Sequence changes in a minibinder against YceD

The target is large ribosomal RNA subunit accumulation protein YceD from Pseudomonadota.

Target sequence: MAQSLPESIDLNAAVRNRWQLTGQIKLSDLQRMPHELLHSEDALIEYDIQFQTSQAVLGEAVIAVKGELELICQRSLEPFSYHIEKQSTVGFISDVEDEAKLPADVLATWVEDMLVDPKALVEDEILLLIPDYPNKAGAELDSKYLSNDSEGPESEDDNPFSVLKDLK

Starting minibinder: EERRRRREERRRARERYLEILEEMLERYFKFFEVNYEVYKRTGDERYFRKMKNYYKRFEKILRRVGSRRSRRLFRIMQRWLEEVEREQ

The two are predicted to dock like this:
Amino acid sequence: MAQSLPESIDLNAAVRNRWQLTGQIKLSDLQRMPHELLHSEDALIEYDIQFQTSQAVLGEAVIAVKGELELICQRSLEPFSYHIEKQSTVGFISDVEDEAKLPADVLATWVEDMLVDPKALVEDEILLLIPDYPNKAGAELDSKYLSNDSEGPESEDDNPFSVLKDLK
Amino acid sequence: EERRRRREERRRARERYLEILEEMLERYFKFFEVNYEVYKRTGDERYFRKMKNYYKRFEKILRRVGSRRSRRLFRIMQRWLEEVEREQ
């Protein structure tokens, strides 16, 4: 029975028992999403979280997400579809110094009280996949060799916080 | 009124998104710093690669955030990375 993600899980139990959390979650159920960049929150994101033991840190999780985001082009304000599909491994730490124990391709994730919010794990993966400046032309140019959008800082003038003109 | 409410909701959502990005940048800086310190003590190239990885992630997100604090943290990362690169 694939249901919503639990609100909080015991990391020790999840790692020791090699829990696997799989299913789909609607973007509207993820509270840390950048709603102003999303054209629709009806998208269903597939997720797979596999917990596993670690010799170096409190535990690890392999996190996979897959889906289609409807983003708002920041240049034209028109919607466009953006495919996401990625697998990442995170390492759970409660001491900043333990980050150094992780391989280069494993992200550290901070844990307090040995509790993990699995929605936050999915949210972080999605947030890392969303472009810093969603742009329909930029997404198309990633598949082609042509980068006219790299004119530099002038594109940042559309960003309300990159210059002080809103404060002037 | 419905238009005003939608505009307010969009503004709040953007503010929350930027706060999340700031928290991610703070974490990336802390992890960069840990790897810098370990690299200085050991010379192990793994930690230099991890510094570069956190630097690249920080740089990618920085354009959306725009805060003075994040830009200041980035300049610190640049100085430390340049220092390490000269020792290569």
């Amino acid at each position: 029975m694939a249901q919503s993600l639990p609100e909080s899980i015991d990391l020790n139990a999840a790692v020791r028992n090699r829990w696997q959390l799989t299913g789909q979650i609607k973007l509207s159920d993820l509270q840390r999403m950048p709603h102003e960049l999303l054209h629709s929150e009806d998208a269903l994101i597939e997720y797979d979280i596999q917990f596993q033991t670690s010799q170096a840190v409190l535990g690890e999780a392999v996190i996979a997400v897959k889906g289609e985001l409807e983003l708002i082009c920041q240049r034209s304000l028109e919607p466009f579809s953006y495919h996401i599909e990625k697998q990442s491994t995170v390492g759970f730490i409660s001491d900043v110094e333990d980050e150094a124990k992780l391989p280069a391709d494993v992200l550290a994730t901070w844990v307090e009280d040995m509790l993990v919010d699995p929605k936050a794990l999915v949210e972080d993966e999605i947030l890392l996949l969303i472009p810093d400046y969603p742009n329909k032309a930029g997404a198309e140019l990633d598949s082609k060799y042509l980068s006219n959008d790299s004119e530099g800082p002038e594109s940042e003038d559309d960003n309300p916080f990159s210059v002080l003109k809103d404060l002037k | 009124e419905e238009r005003r409410r939608r505009r307010e909701e969009r503004r709040r959502a953007r503010e929350r998104y930027l706060e999340i990005l700031e928290e991610m940048l703070e974490r990336y800086f802390k992890f960069f710093e840990v790897n810098y310190e370990v690299y200085k003590r050991t010379g192990d190239e793994r930690y230099f690669r991890k510094m570069k990885n956190y630097y690249k992630r920080f740089e990618k997100i920085l354009r959306r955030v725009g805060s003075r604090r994040s830009r200041r943290l980035f300049r610190i990362m640049q100085r430390w990375l340049e220092e390490v690169e000269r020792e290569q």

All structures and binding effects described here are computed, and only experiments could confirm them.

The first mutant carries Ile61Ala and Arg63Lys, and is predicted to bind worse than the starting design. Both changes lie in the binder's second helix. Lys63 rests against target Asp132, which the arginine only grazes, while position 61 has no stable target contact with either side chain. These contacts do not explain the loss, and the start remains the running best.

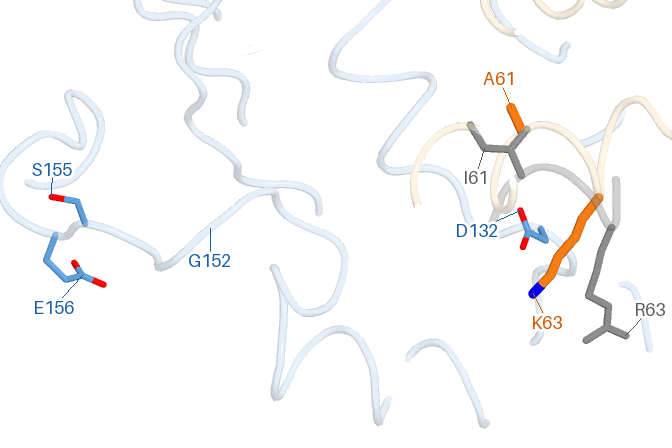
Arg63Lys and Ile61Ala with target Asp132, Gly152, Ser155 and Glu156, showing old side chains in gray, new ones in orange and target residues in blue. Only one of the repeated predictions is pictured each time, with dashes for its possible hydrogen bonds; only those that persist from model to model count as bonds in the text.

With Val34Ile and Lys60Gln, predicted affinity falls. Val34, in the binder's first helix, sits against target Val96 and Ala100, whereas isoleucine keeps only Val96 and the binder shifts. Gln60 loses the lysine's marginal contact with target Asp132. The target helix may leave little room for extra bulk at position 34, although neither change is tested alone.

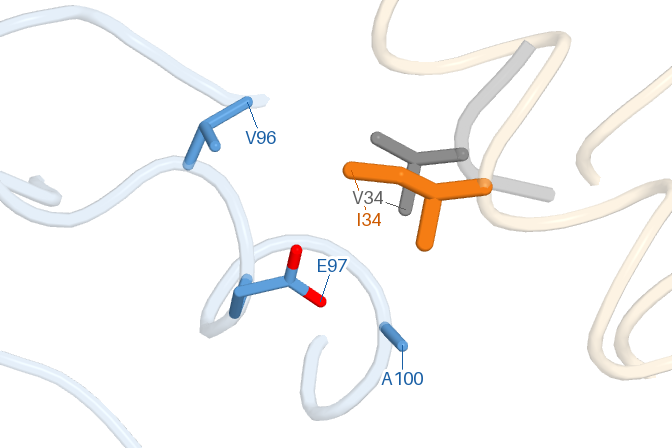
Val34Ile with target Val96, Glu97 and Ala100.

Val34Phe together with Arg57Tyr decreases predicted affinity sharply. In the running best, binder Arg57 lies against target Leu107, near the like charge of target Lys86. The mutant cannot be placed reliably on the target, so its contacts are unknown. Crowding at position 34 would fit both the phenylalanine and isoleucine results, but the tyrosine may also contribute.

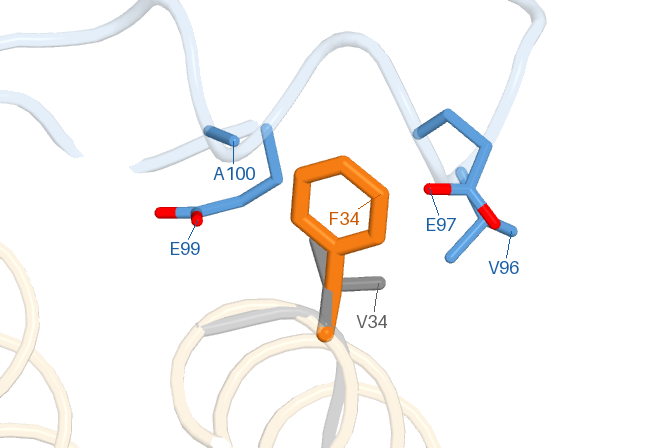
Val34Phe, laid onto the earlier design's pose, with target Val96, Glu97, Glu99 and Ala100.

The mutant with Asn53Gln and Arg64Val is predicted to bind better and becomes the running best. In the second helix, Asn53 hardly reaches target Ala104, while the longer glutamine lies against Leu107 on a target strand. Val64 gives up the arginine's contact with target Asp132. The binder repositions, bringing its Tyr17 against target Arg32 and its Arg46 against target Ala104, and its Tyr54 gains a hydrogen bond to the backbone of target Ala108. Either change could drive this adjustment.

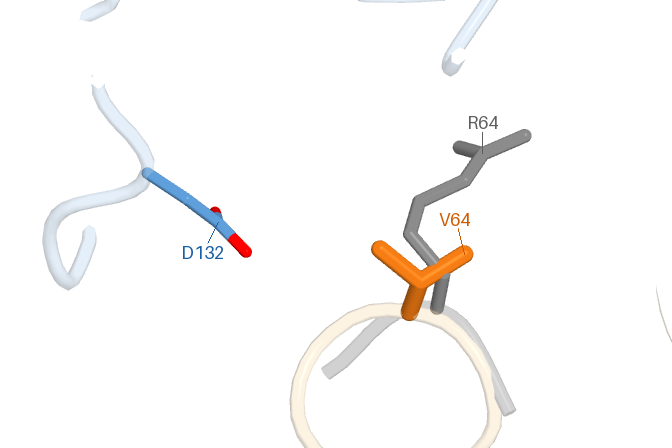
Arg64Val with target Asp132, the old binder laid onto the new pose.

Arg27Met with Gln53Val is predicted to be harmful. Methionine preserves the contact with target Trp110 but cannot form the arginine's salt bridge to target Glu112. Val53 still meets target Leu107, yet the binder moves and its Tyr17 and Arg46 lose their newly gained contacts. The missing charge or the shorter reach at position 53 may be responsible.

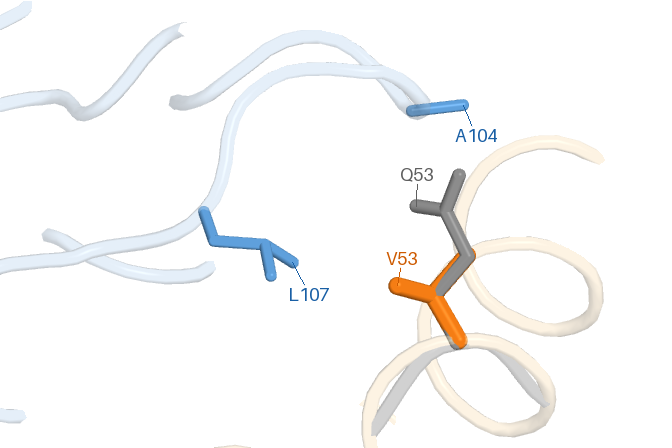
Gln53Val with target Ala104 and Leu107, the old binder laid onto the new pose.

With Ile20Ala and Arg63Lys, predicted affinity rises, and both changes are carried forward. Each smaller side chain keeps its partner, target Arg32 for position 20 and target Asp132 for position 63. Elsewhere, binder Met24 and Val64 gain contacts with target Leu128 and Asp132, respectively, while binder Ile61 leaves target Leu127. Less bulk at position 20 may let the first helix settle more favorably.

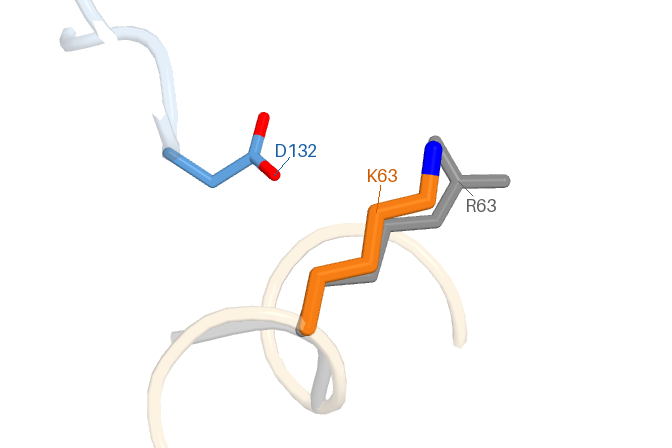
Arg63Lys with target Asp132, the old binder laid onto the new pose.

Combining Met24His and Phe31Leu gives a large decrease in predicted affinity. His24 hydrogen-bonds to target Asp124 but lacks the methionine's contact with target Leu128. Phe31 spans target Ile93, Glu99 and Ala108, of which leucine reaches only Ala108. The binder also shifts, drawing its Tyr17 off target Met33 and Pro34. The new polar contacts apparently cannot make up for the lost nonpolar packing.

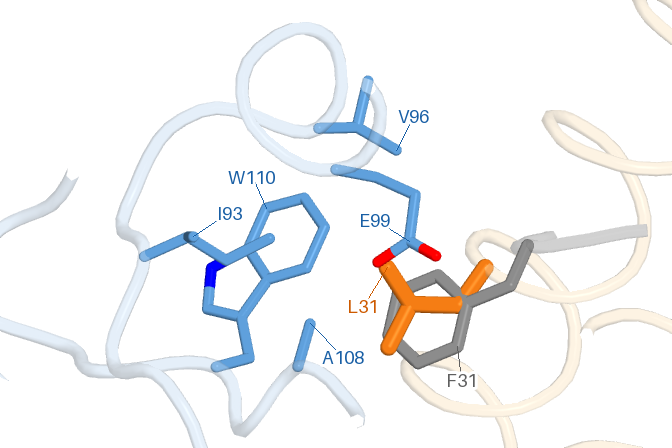
Phe31Leu with target Ile93, Val96, Glu99, Ala108 and Trp110.

The Ala13Val and Lys63Asp mutant is predicted to bind much worse. Val13 makes fuller contact with target His35 than alanine does, and the pose changes. Asp63 places a negative charge beside target Asp132, where the lysine offers a positive one. Repulsion is a plausible cause, though an effect of the valine cannot be excluded.

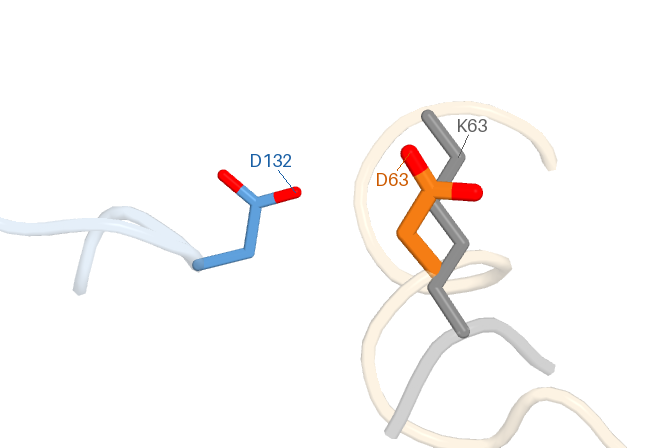
Lys63Asp with target Asp132.

When Tyr17Gln is paired with Tyr28Ile, predicted affinity falls steeply. Binder Tyr17 nestles against the target loop of Arg32, Met33 and Pro34 and against target Leu127, whereas glutamine only brushes target Gln31. Ile28 loses a faint contact with target Leu128, and the binder moves. Removal of the well-packed ring at position 17 is the likelier cause.

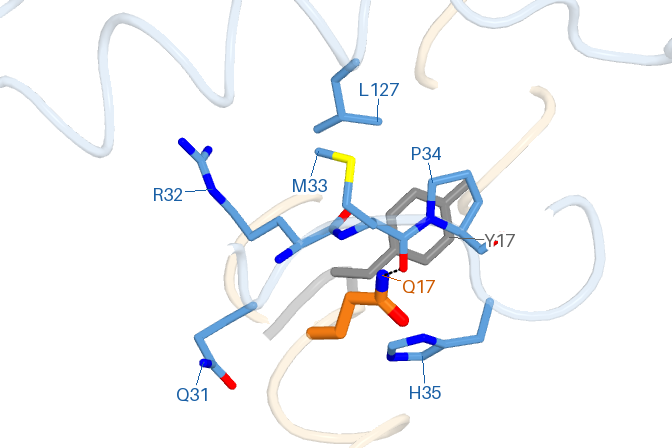
Tyr17Gln with target Gln31 through His35 and Leu127.

Arg46Lys with Leu62Ile is predicted to be helpful, and this mutant becomes the running best. Arg46 contacts only target Ala104, while lysine also meets target Pro103 and hydrogen-bonds to the backbone of target Ala100 and Leu102. Binder Tyr47 gains a bond to the same Ala100 backbone, and binder Lys50 moves its backbone bonds from target Glu99 and Leu102 to Pro103 and Val106. Lysine's compact amino group may suit the carbonyls exposed where the target helix gives way to a loop. Position 62 has no lasting target contact before or after, though an indirect contribution is possible.

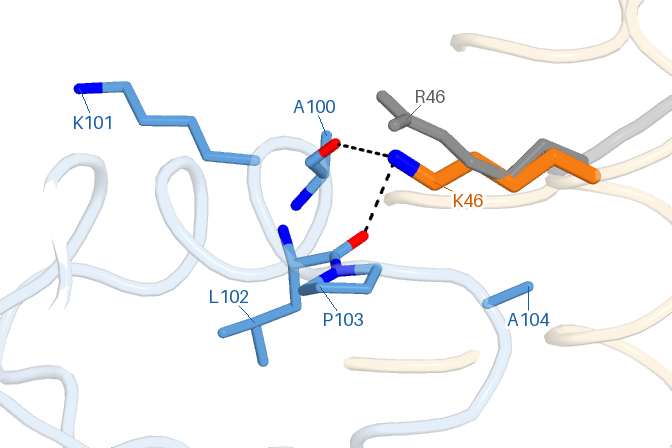
Arg46Lys with target Ala100 through Ala104.

Introducing Arg10Leu and Tyr17Leu greatly decreases predicted affinity. Position 10 makes no consistent target contact in either form. Leu17 still lies along the target loop from Arg32 to Pro34 but misses target Leu127, and in the shifted pose binder Arg16 loses its hydrogen bond to the backbone of target Gln31. Hydrophobic character alone seems insufficient at position 17.

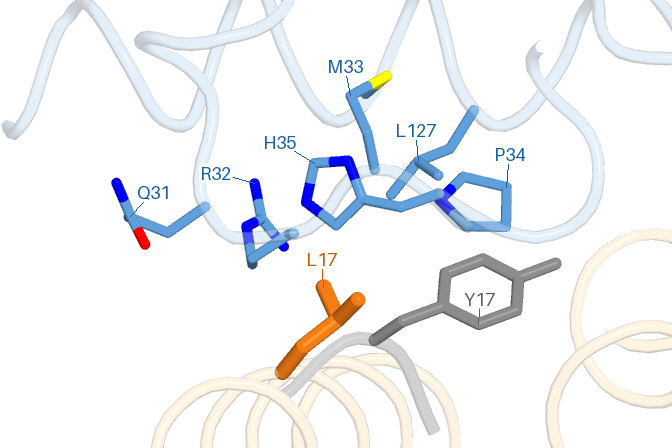
Tyr17Leu with target Gln31 through His35 and Leu127.

The mutant carrying Arg49Glu and Lys60Met is predicted to bind worse. Position 49 loses only a glancing contact with target Ala104. Lys60 lies against target Leu128 and donates a hydrogen bond to the backbone of target Ile130, whereas methionine has no side-chain donor and scarcely reaches Leu128. The lysine's polar tip may therefore hold its aliphatic portion in place.

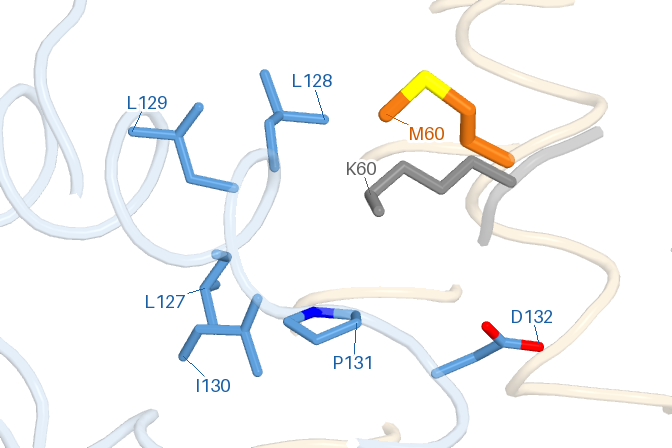
Lys60Met with target Leu127 through Asp132.

Tyr17Leu with Asn35Ala is predicted to be very harmful. Leu17 again misses target Leu127, and binder Arg16 again loses its bond to target Gln31 as the pose alters. Alanine also removes the hydrogen bond from binder Asn35 to target Glu99. Both losses may matter, but their shares cannot be separated.

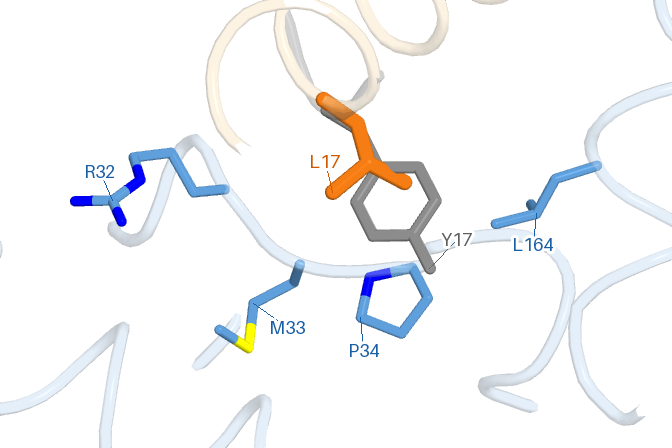
Tyr17Leu with target Arg32, Met33, Pro34 and Leu164, the old binder laid onto the new pose.

For Met24Leu and Val38Ala, predicted affinity decreases. The branched Leu24 contacts target Leu127 in place of Leu128, while position 38 stays at the fringe of target Ala100. Binder Arg27 trades target Trp110 for a salt bridge to target Asp124, and binder Tyr17 leaves target Arg32. As histidine at position 24 also loses Leu128, the flexible methionine may be better shaped to reach it.

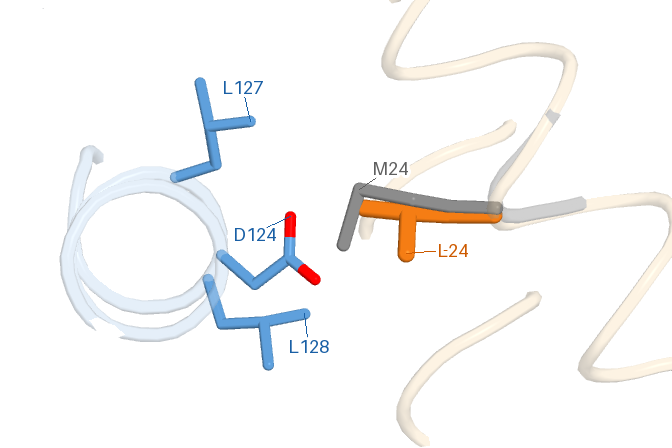
Met24Leu with target Asp124, Leu127 and Leu128.

Tyr17Leu and Met24Leu together yield a mutant predicted to bind worse. Leu17 retains only target Arg32, and Leu24 merely skims target Asp124. The displaced binder gains salt bridges from its Arg27 to target Glu112 and from its Lys60 and Lys63 to target Asp132. These may explain why the loss is milder than in the other Tyr17Leu mutants.

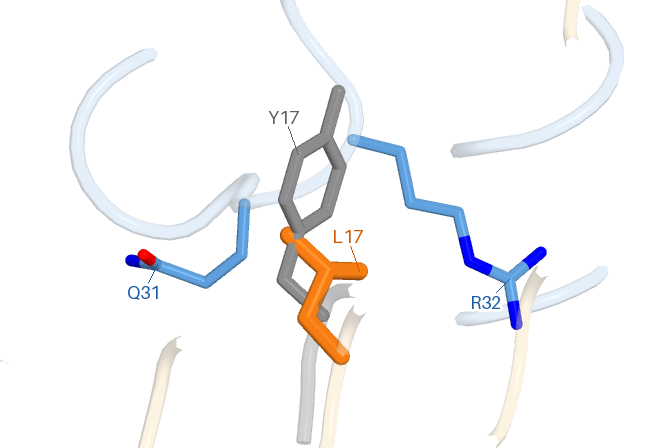
Tyr17Leu with target Gln31 and Arg32, the old binder laid onto the new pose.

The pair Arg12Glu and Tyr47His is predicted to be harmless, but brings no clear gain and is not kept. Neither residue at position 12 engages the target steadily. His47 stays against target Ala100 without the tyrosine's hydrogen bond to its backbone, which suggests that this bond is dispensable.

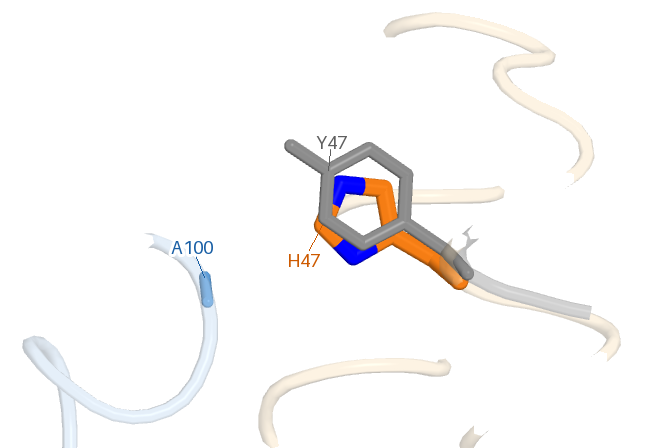
Tyr47His with target Ala100.

Lys56Ser with Lys63Arg leaves predicted affinity essentially unchanged, and the running best stands. Ser56 drops a tenuous contact with target Glu154, while Arg63 stays against target Asp132 and adds a salt bridge to it. Lysine and arginine appear roughly interchangeable here, so the opposite outcomes of the two Arg63Lys mutants may owe more to their accompanying changes.

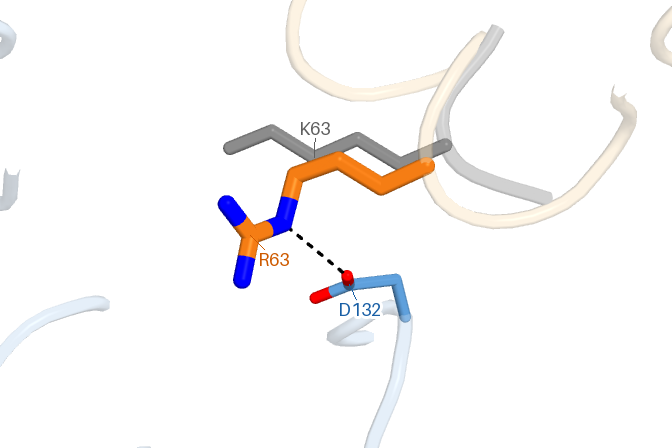
Lys63Arg with target Asp132.

The best design overall carries Ile20Ala, Arg46Lys, Asn53Gln, Leu62Ile, Arg63Lys and Arg64Val. It is predicted to bind far better than the start, and its interface is modelled with confidence.

Final sequence: EERRRRREERRRARERYLEALEEMLERYFKFFEVNYEVYKRTGDEKYFRKMKQYYKRFEKIIKVVGSRRSRRLFRIMQRWLEEVEREQ

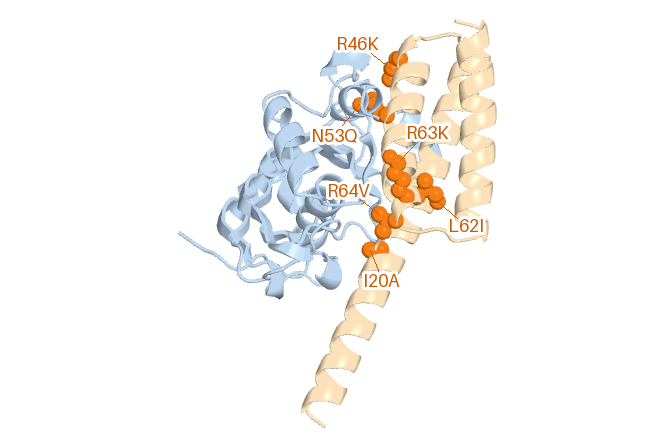
The final complex, with the target in pale blue, the binder in pale orange and side chains that differ from the start as orange spheres.

Because the changes come in pairs, preferences at single positions remain inferences. On the binder's first helix, the predictions favor tyrosine at 17 to bridge the target's Arg32 to Pro34 loop and Leu127, methionine at 24 against target Leu128, and phenylalanine at 31 across target Ile93, Glu99 and Ala108. They favor smaller side chains at 20 and 34, alanine and valine respectively, along with arginine at 27 and an asparagine at 35 that hydrogen-bonds to target Glu99.

On the second helix, the predictions favor long side chains with polar tips: lysines at 46 and 60 that bond to the target backbone, glutamine at 53 against target Leu107, and lysine or arginine at 63 beside target Asp132. Binder Lys50 and Tyr54 also engage target Glu99 and nearby backbone, although neither is varied. The predictions argue against losing the aromatic rings at 17 and 31, placing histidine or leucine at 24, enlarging 34, removing the charge at 60, or putting an acidic residue at 63.